# Shaping a minibinder against a CdiI immunity protein

The target is a CdiI immunity protein domain-containing protein from Bacillales.

Target sequence: MKKNASLKHKYMEQEVSYENLKYFIESYFNWSMDFADLENLIEEFKSRELPAYVEGLTQEIEVINELKNWDNVQEFVYLYGQRNLNIKKIECIIELLLTKLHGDK

Starting minibinder: SPYAGLSPEEQIEAMVEYLKRVYGIQFEYHVRKHEKGEMSLEELAEKSKGIMQEIEKKLEKRPPYQKVYDAFKAKYEKVKAEAQ

Co-folded model of the target and the binder:
Amino acid sequence: MKKNASLKHKYMEQEVSYENLKYFIESYFNWSMDFADLENLIEEFKSRELPAYVEGLTQEIEVINELKNWDNVQEFVYLYGQRNLNIKKIECIIELLLTKLHGDK
Amino acid sequence: SPYAGLSPEEQIEAMVEYLKRVYGIQFEYHVRKHEKGEMSLEELAEKSKGIMQEIEKKLEKRPPYQKVYDAFKAKYEKVKAEAQ
């Protein structure tokens, strides 16, 4: 009971500032870029950005994977990437980010 | 606030540098696709134009975007001229 409430409170404190995801979407995956290049663009992000930004995005993706609120992520990608992606593609993006950010596996 | 210790002018400059990095990464992506033969010069010009149009629309609302627009205008004009 208290563990779930504490975890929910932690996520609420963090959710306002998915700032690393915003930066990733705006810089590496906005409307002008091909979806087919997403894996390569994630690798570019990992190689050229400061470790703190890479770790920050990793933590945000872990929170998103736990919450699984795909509608909110869809709106986020629309707002900051100007991409109208269906939920299946949103899940694919998060799954790929999770996989690539946890190490090249 | 990430800007808490900064004067208003320093906050504007930090925002400008952030936005120049954001759009710089986008322009670099398109240039690389073209250099690899995956995007024609005409397609590069169209993508560059789209980015400039996005920046231009935001200028009507935010003065820092004028500095961002100016930073990329010369690059865009060169691409446009080469595509013609």

The structures and binding effects described here, however plausible, are computed rather than measured.

## Charged partners and the loop around target W31

The first design is R32K+M39R+E54D. Binder R32 forms a salt bridge with target E44 but lies near the like charge of target R48. Binder M39, in a loop, has no steady contact, and E54, on the binder's second helix, hydrogen bonds to target W31. Following these mutations, the target is predicted to be bound better than by the starting design, so all three carry forward into the running best.

K32 keeps the bridge without crowding target R48, R39 gains a bridge to target D34, and D54 only grazes target W31. Better charge pairing probably explains the gain, though no mutation is tested alone.

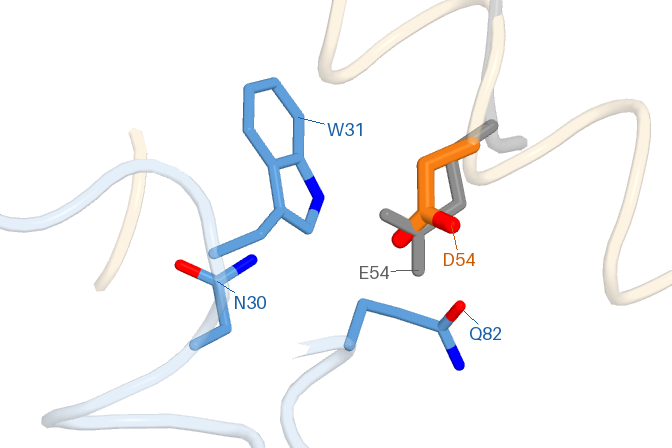
Binder E54D beside target N30, W31 and Q82, with the old side chain gray, the new one orange and target residues blue. These views use one predicted model apiece and draw its polar contacts as dashes; the text goes by what most predictions agree on, which may be fewer bonds.

The next design is V22L+E28L+G50A. Binder V22 rests against target Y23 and E26, binder E28 pairs with target R48, and binder G50 brushes target W31. With these mutations present, the binder's hold is expected to loosen, and they are dropped. A50 now packs against target W31, but L22 loses target Y23 and the uncharged L28 gives up the salt bridge. The added packing apparently fails to repay those losses.

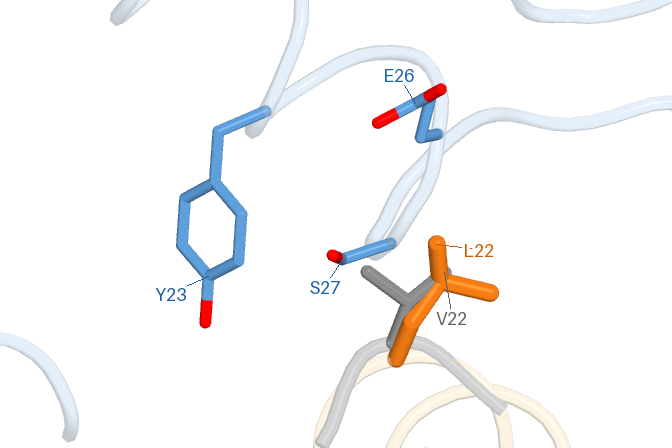
Binder V22L beside target Y23, E26 and S27.

I25P+R39M replaces an isoleucine lying against target S27, Y28 and R48, and the arginine paired with target D34. Predicted binding deteriorates sharply, and the variant cannot be placed reliably on the target. Proline lacks the backbone NH that a helix needs and may distort the binder's first helix, while methionine cannot form a salt bridge.

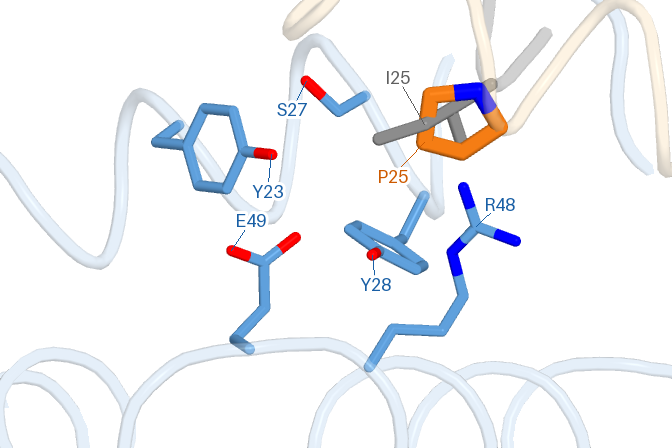
Binder I25P beside target S27, Y28 and R48.

H30E+I51P changes a histidine that packs against and hydrogen bonds to target S32, and an isoleucine just reaching target W31. Of the running best and this variant, the better predicted binder is by far the running best. E30 keeps the hydrogen bond and P51 meets target W31. However, binder R39 loses its bridge, and binder Q26 trades its bond to the backbone of target E26 for one to target S32. A proline in the second helix and an extra acid near target D34 are both plausible causes.

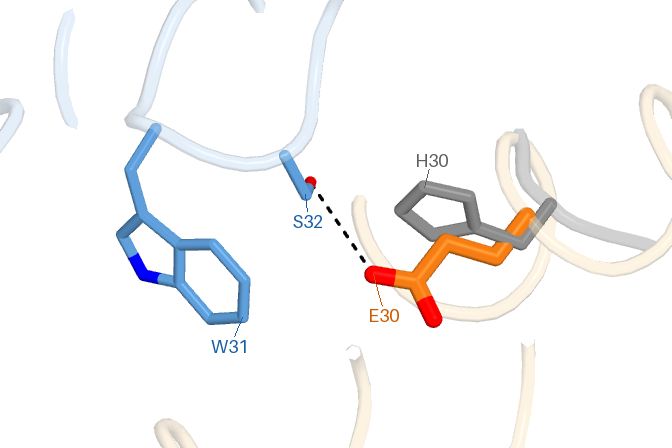
Binder H30E beside target W31 and S32.

## The charged face from target D34 to E49

In I25E+K33S+D54W, the residues replaced are the isoleucine against target S27, Y28 and R48, a lysine bridging target D34 and D37, and the aspartate skimming target W31. Through these mutations, computed affinity falls steeply, and no dependable binding arrangement emerges. Putting a charge at a packing site, removing salt bridges and adding a bulky ring could each contribute.

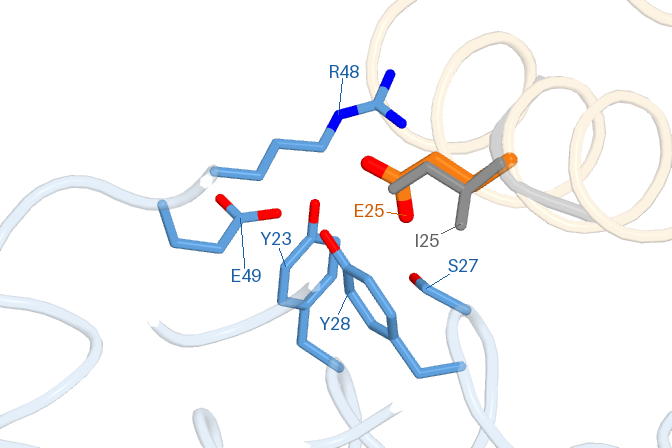
Binder I25E, overlaid on the earlier pose, beside target S27, Y28 and R48.

Next comes R21Y+K32A+R39H. Binder R21 packs against and hydrogen bonds to target Y23, and bridges target E49 near target R48. Binder K32 and R39 pair with target E44 and D34, respectively. After these mutations, the target is predicted to be bound far worse than by the running best. Y21 still lies against target Y23 and hydrogen bonds to target E49, but none of the new residues makes a salt bridge. This acidic face seems to favor positive partners.

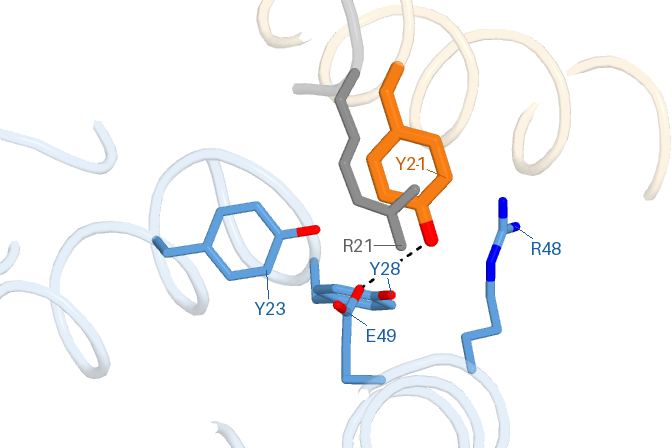
Binder R21Y beside target Y23, R48 and E49.

K20L+I25R+D54E alters a lysine with no steady contact, the isoleucine on target S27, Y28 and R48, and the aspartate near target W31. Provided these mutations are present, the modelled grip stays about the same, and the running best is retained. L20 makes no steady contact, and E54 hydrogen bonds to target W31. R25 still packs against target S27 and Y28, and takes over target E44 from binder K32. Arginine's long stem can apparently stand in for isoleucine, while the bridge merely changes hands.

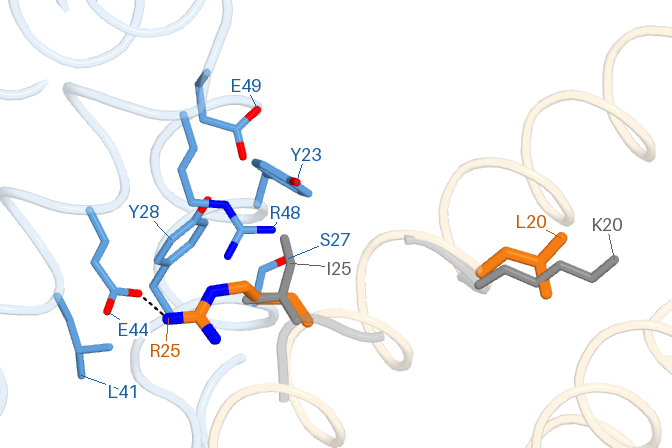
Binder I25R and K20L with target S27, Y28, E44 and R48.

## Around target S32, M33 and D37

V16I+H30N changes a valine without steady contact and the histidine that touches and hydrogen bonds to target S32. Predicted binding improves, and this design becomes the running best. I16 stays clear of the target, and binder N30 keeps the hydrogen bond. Binder R39 now also bonds to the backbone of target S32, and binder K47 settles against target W31 and S32. The smaller asparagine may let its neighbors approach this loop, although I16 could also help from within the binder.

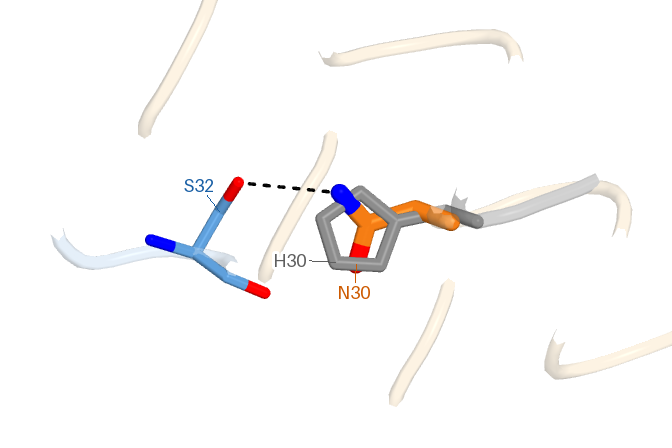
Binder H30N beside target S32.

The following design is Y29V+K33Y. Binder Y29 lies against target M33, D37 and L41, and hydrogen bonds to target D37 and the backbone of target D34. Binder K33 bridges the same aspartates. Between this variant and the running best, the prediction strongly favors the running best. V29 reaches only target M33, and Y33 touches target D37 without a charge to offer. Losing the polar network around the aspartates is the likely cost.

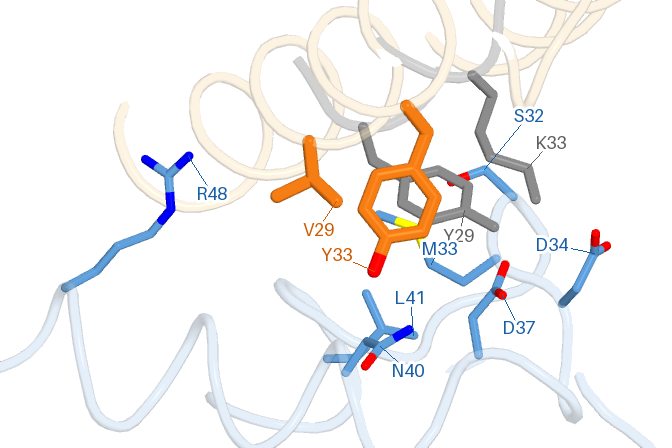
Binder Y29V and K33Y with target M33, D34, D37 and L41.

E38K+E42Q+P64A replaces a loop glutamate near the like charge of target D37, along with residues on the second and third helices that have no steady contact. With the binder so modified, predicted affinity rises, and all three mutations join the running best. None of the new residues contacts the target steadily. Relief of repulsion from target D37 is a reasonable inference, but the contacts say nothing about the roles of Q42 and A64.

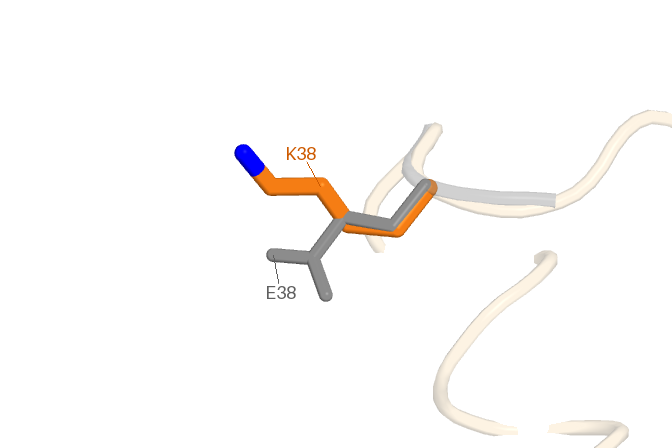
Binder E38K, with no target residue near enough to draw.

Y18M+Y29N+R39Y follows. Binder Y18 rests on target Y23 and hydrogen bonds to target E26, binder Y29 engages target M33, D34, D37 and L41, and binder R39 holds target S32 and D34. Following these mutations, the target is expected to be bound much more weakly. M18 keeps its packing but loses the hydrogen bond. N29 bonds to target R48 in place of the aspartates, and Y39 keeps the backbone bond without the bridge. Polar contacts to the target's acids again appear important.

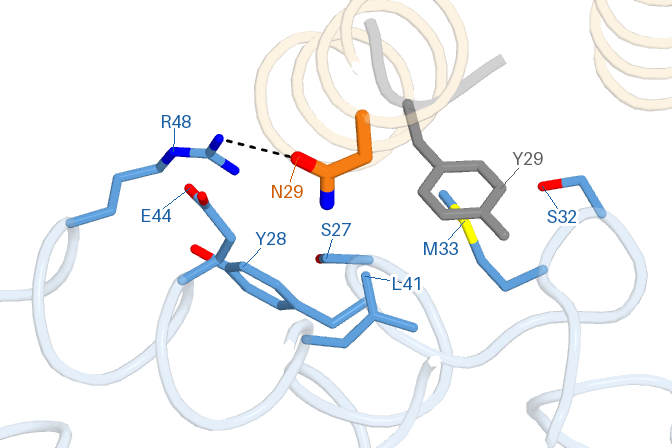
Binder Y29N beside target M33, L41 and R48.

Y29F+N30S removes the hydroxyl that bonds to target D34 and D37 and shortens the side chain bonded to target S32. With this pair present, the binder's predicted hold loosens greatly, leaving no trustworthy model of the complex. Because phenylalanine keeps the ring, the result suggests that the hydroxyl matters, but N30S may share the blame.

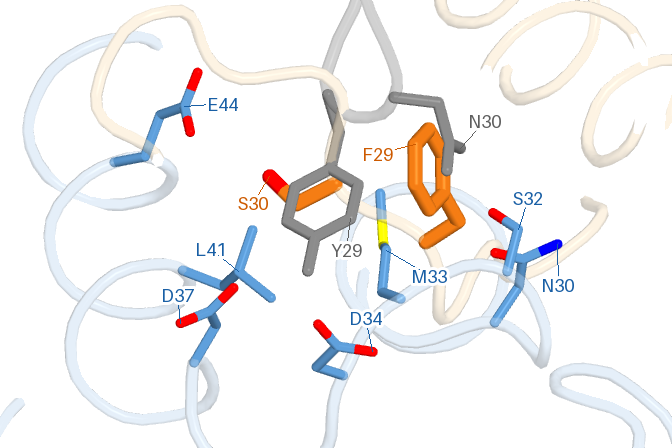
Binder Y29F and N30S, overlaid on the earlier pose, with target S32, D34 and D37.

## The flanks at target Y23 and W31

In I25V+N30H+D54E, the outgoing isoleucine lies on target S27 and Y28, and the asparagine bonds to target S32. The aspartate by now hydrogen bonds to target W31 and Q82. Computed binding deteriorates. V25 keeps the same partners and H30 packs against target S32, but E54 misses target Q82. Binder K47 also leaves target S32, and binder I51 leaves target W31. The shorter residues at binder positions 30 and 54 may allow a closer fit to this loop.

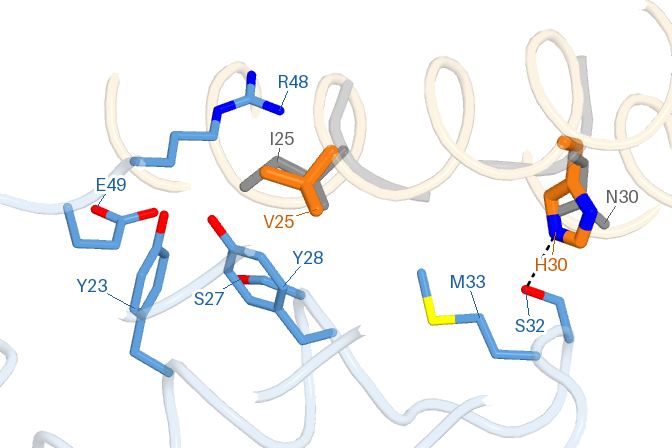
Binder I25V and N30H with target S27, Y28 and S32.

Y18T+V22L+G50V changes two residues that each meet target Y23 and E26, and the glycine at the edge of target W31. Of the two designs, the running best is predicted to bind far better. T18 loses the bond to target E26, and L22 shifts from target Y23 to S27. V50 presses against target W31, while binder D54 loses its bond to that ring. The lost hydrogen bonds probably outweigh the new packing.

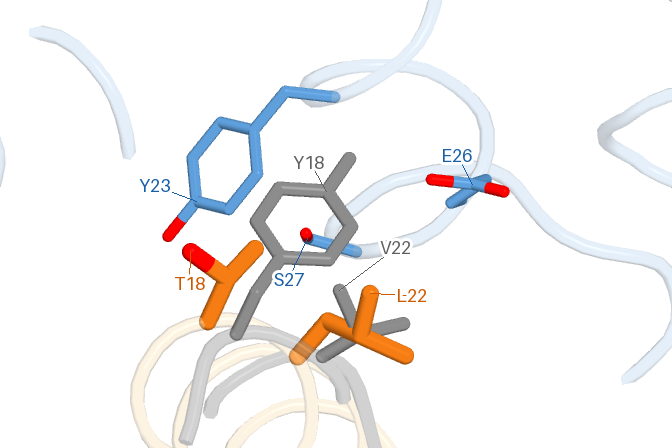
Binder V22L and Y18T with target Y23, E26 and S27.

## The binder's first helix and its neighbors

K32L+K33F replaces the lysine paired with target E44 and the one paired with target D34 and D37. Through these mutations, modelled affinity falls. L32 has no steady partner, and F33 lies against target D37 and L41. Binder Y29 exchanges its bonds to the aspartates for one to target E44. Nonpolar packing seems an incomplete substitute for charge here.

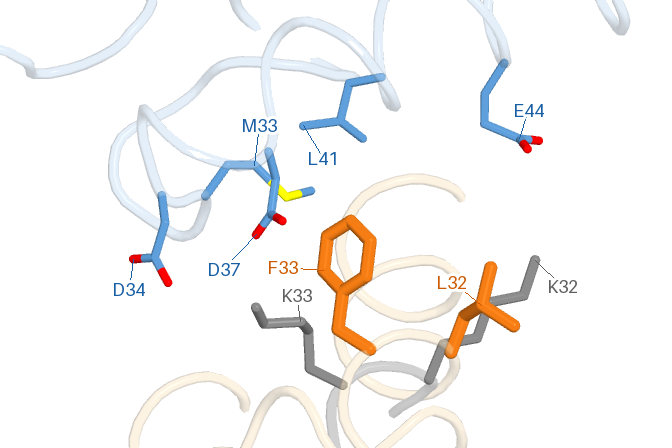
Binder K33F and K32L with target D34, D37, L41 and E44.

E28K+Y29A+K32M alters the glutamate that pairs with target R48 near target E44, the tyrosine among target M33, D34, D37 and L41, and the lysine bridging target E44. After these mutations, the target is predicted to be bound far worse, with no convincing placement of the binder. Alanine can supply neither ring nor hydroxyl, and the flanking mutations presumably break their salt bridges.

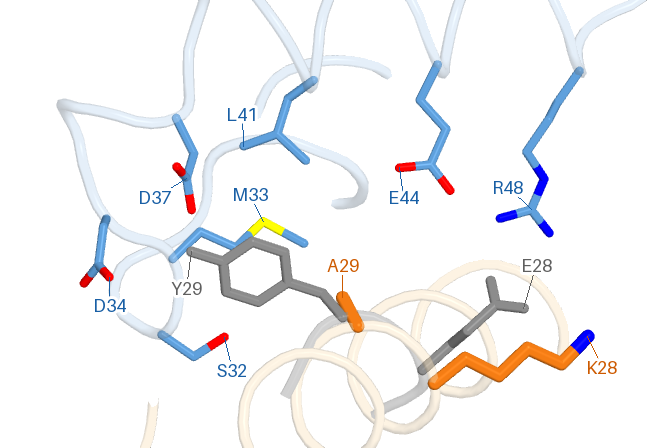
Binder Y29A and E28K, overlaid on the earlier pose, with target M33, D37, E44 and R48.

Y18N+G50V+D54I replaces the tyrosine on target Y23 and E26, the glycine near target W31, and the aspartate bonded to target W31 and Q82. Provided these mutations are present, the hold is expected to loosen severely. N18 hardly reaches target Y23, and binder Q26 loses its bond to target N30. V50 and I54 both lie against target W31, suggesting again that nonpolar contact there cannot offset lost hydrogen bonds.

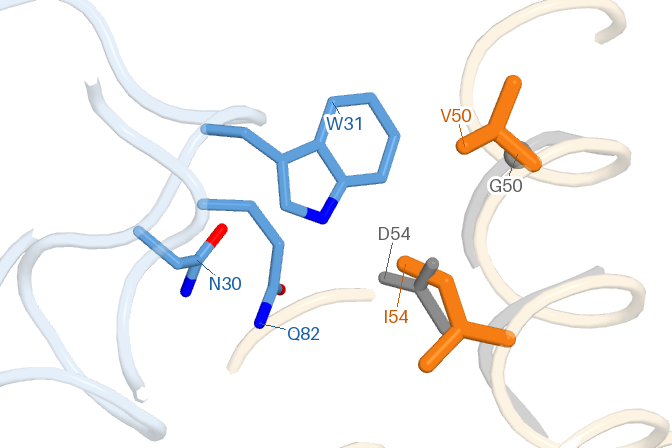
Binder D54I and G50V with target N30, W31 and Q82.

In Q26K+E28D+Y29M, the outgoing glutamine bonds to target N30 and the backbone of target E26. The glutamate pairs with target R48, and the tyrosine meets target M33, D34, D37 and L41. Predicted binding deteriorates greatly, and the binder's position becomes uncertain. Methionine cannot reproduce the tyrosine's hydrogen bonds, which is a likely factor, but its effect cannot be separated from the others.

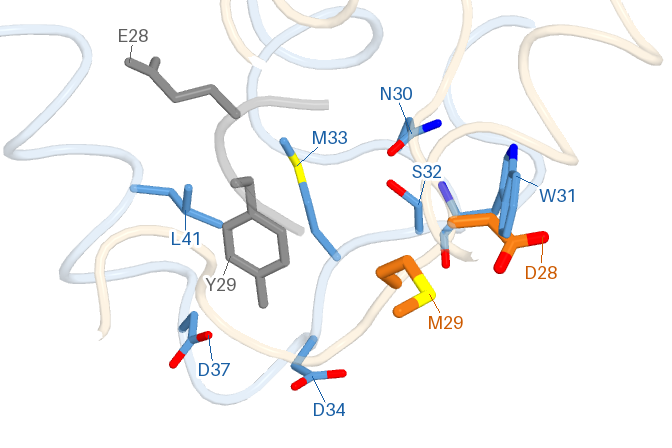
Binder Y29M and E28D, overlaid on the earlier pose, with target M33, D34, D37 and L41.

## What the target wants from a binder

The best design overall carries V16I+H30N+R32K+E38K+M39R+E42Q+E54D+P64A. It is predicted to bind far better than the starting design, and its interface is modelled with confidence.

Final sequence: SPYAGLSPEEQIEAMIEYLKRVYGIQFEYNVKKHEKGKRSLQELAEKSKGIMQDIEKKLEKRPAYQKVYDAFKAKYEKVKAEAQ

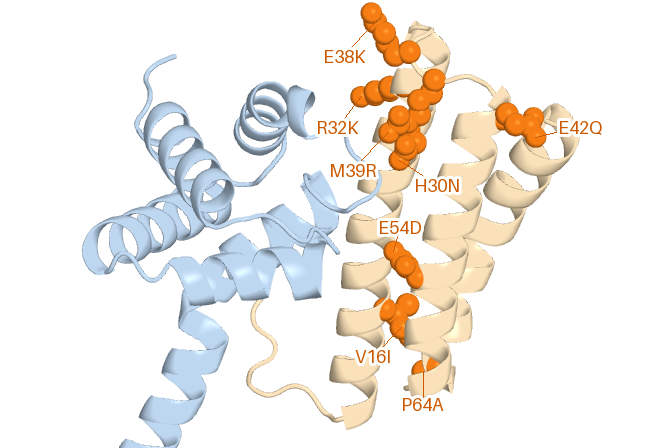
The whole final complex, with the target pale blue, the binder pale orange and side chains that differ from the start as orange spheres.

The predictions favor an interface carried by the binder's first helix. Tyrosine suits position 29, where it packs against target M33 and L41 and bonds to target D34 and D37, and position 18, where it meets target Y23 and E26. Every design replacing either fares far worse, although always with other mutations present. Between them, binder V22 and I25 supply packing, and Q26 supplies hydrogen bonds.

Around this core, the predictions favor complementary charges: binder R21 for target E49, K32 for target E44, K33 for target D34 and D37, R39 for target D34, and E28 for target R48. At the target's W31 and S32, they favor short polar side chains at binder positions 30 and 54, with packing from binder K47 and I51. They argue against prolines within the contacting helices, an acid at binder position 38, and trading salt bridges or hydrogen bonds for nonpolar bulk.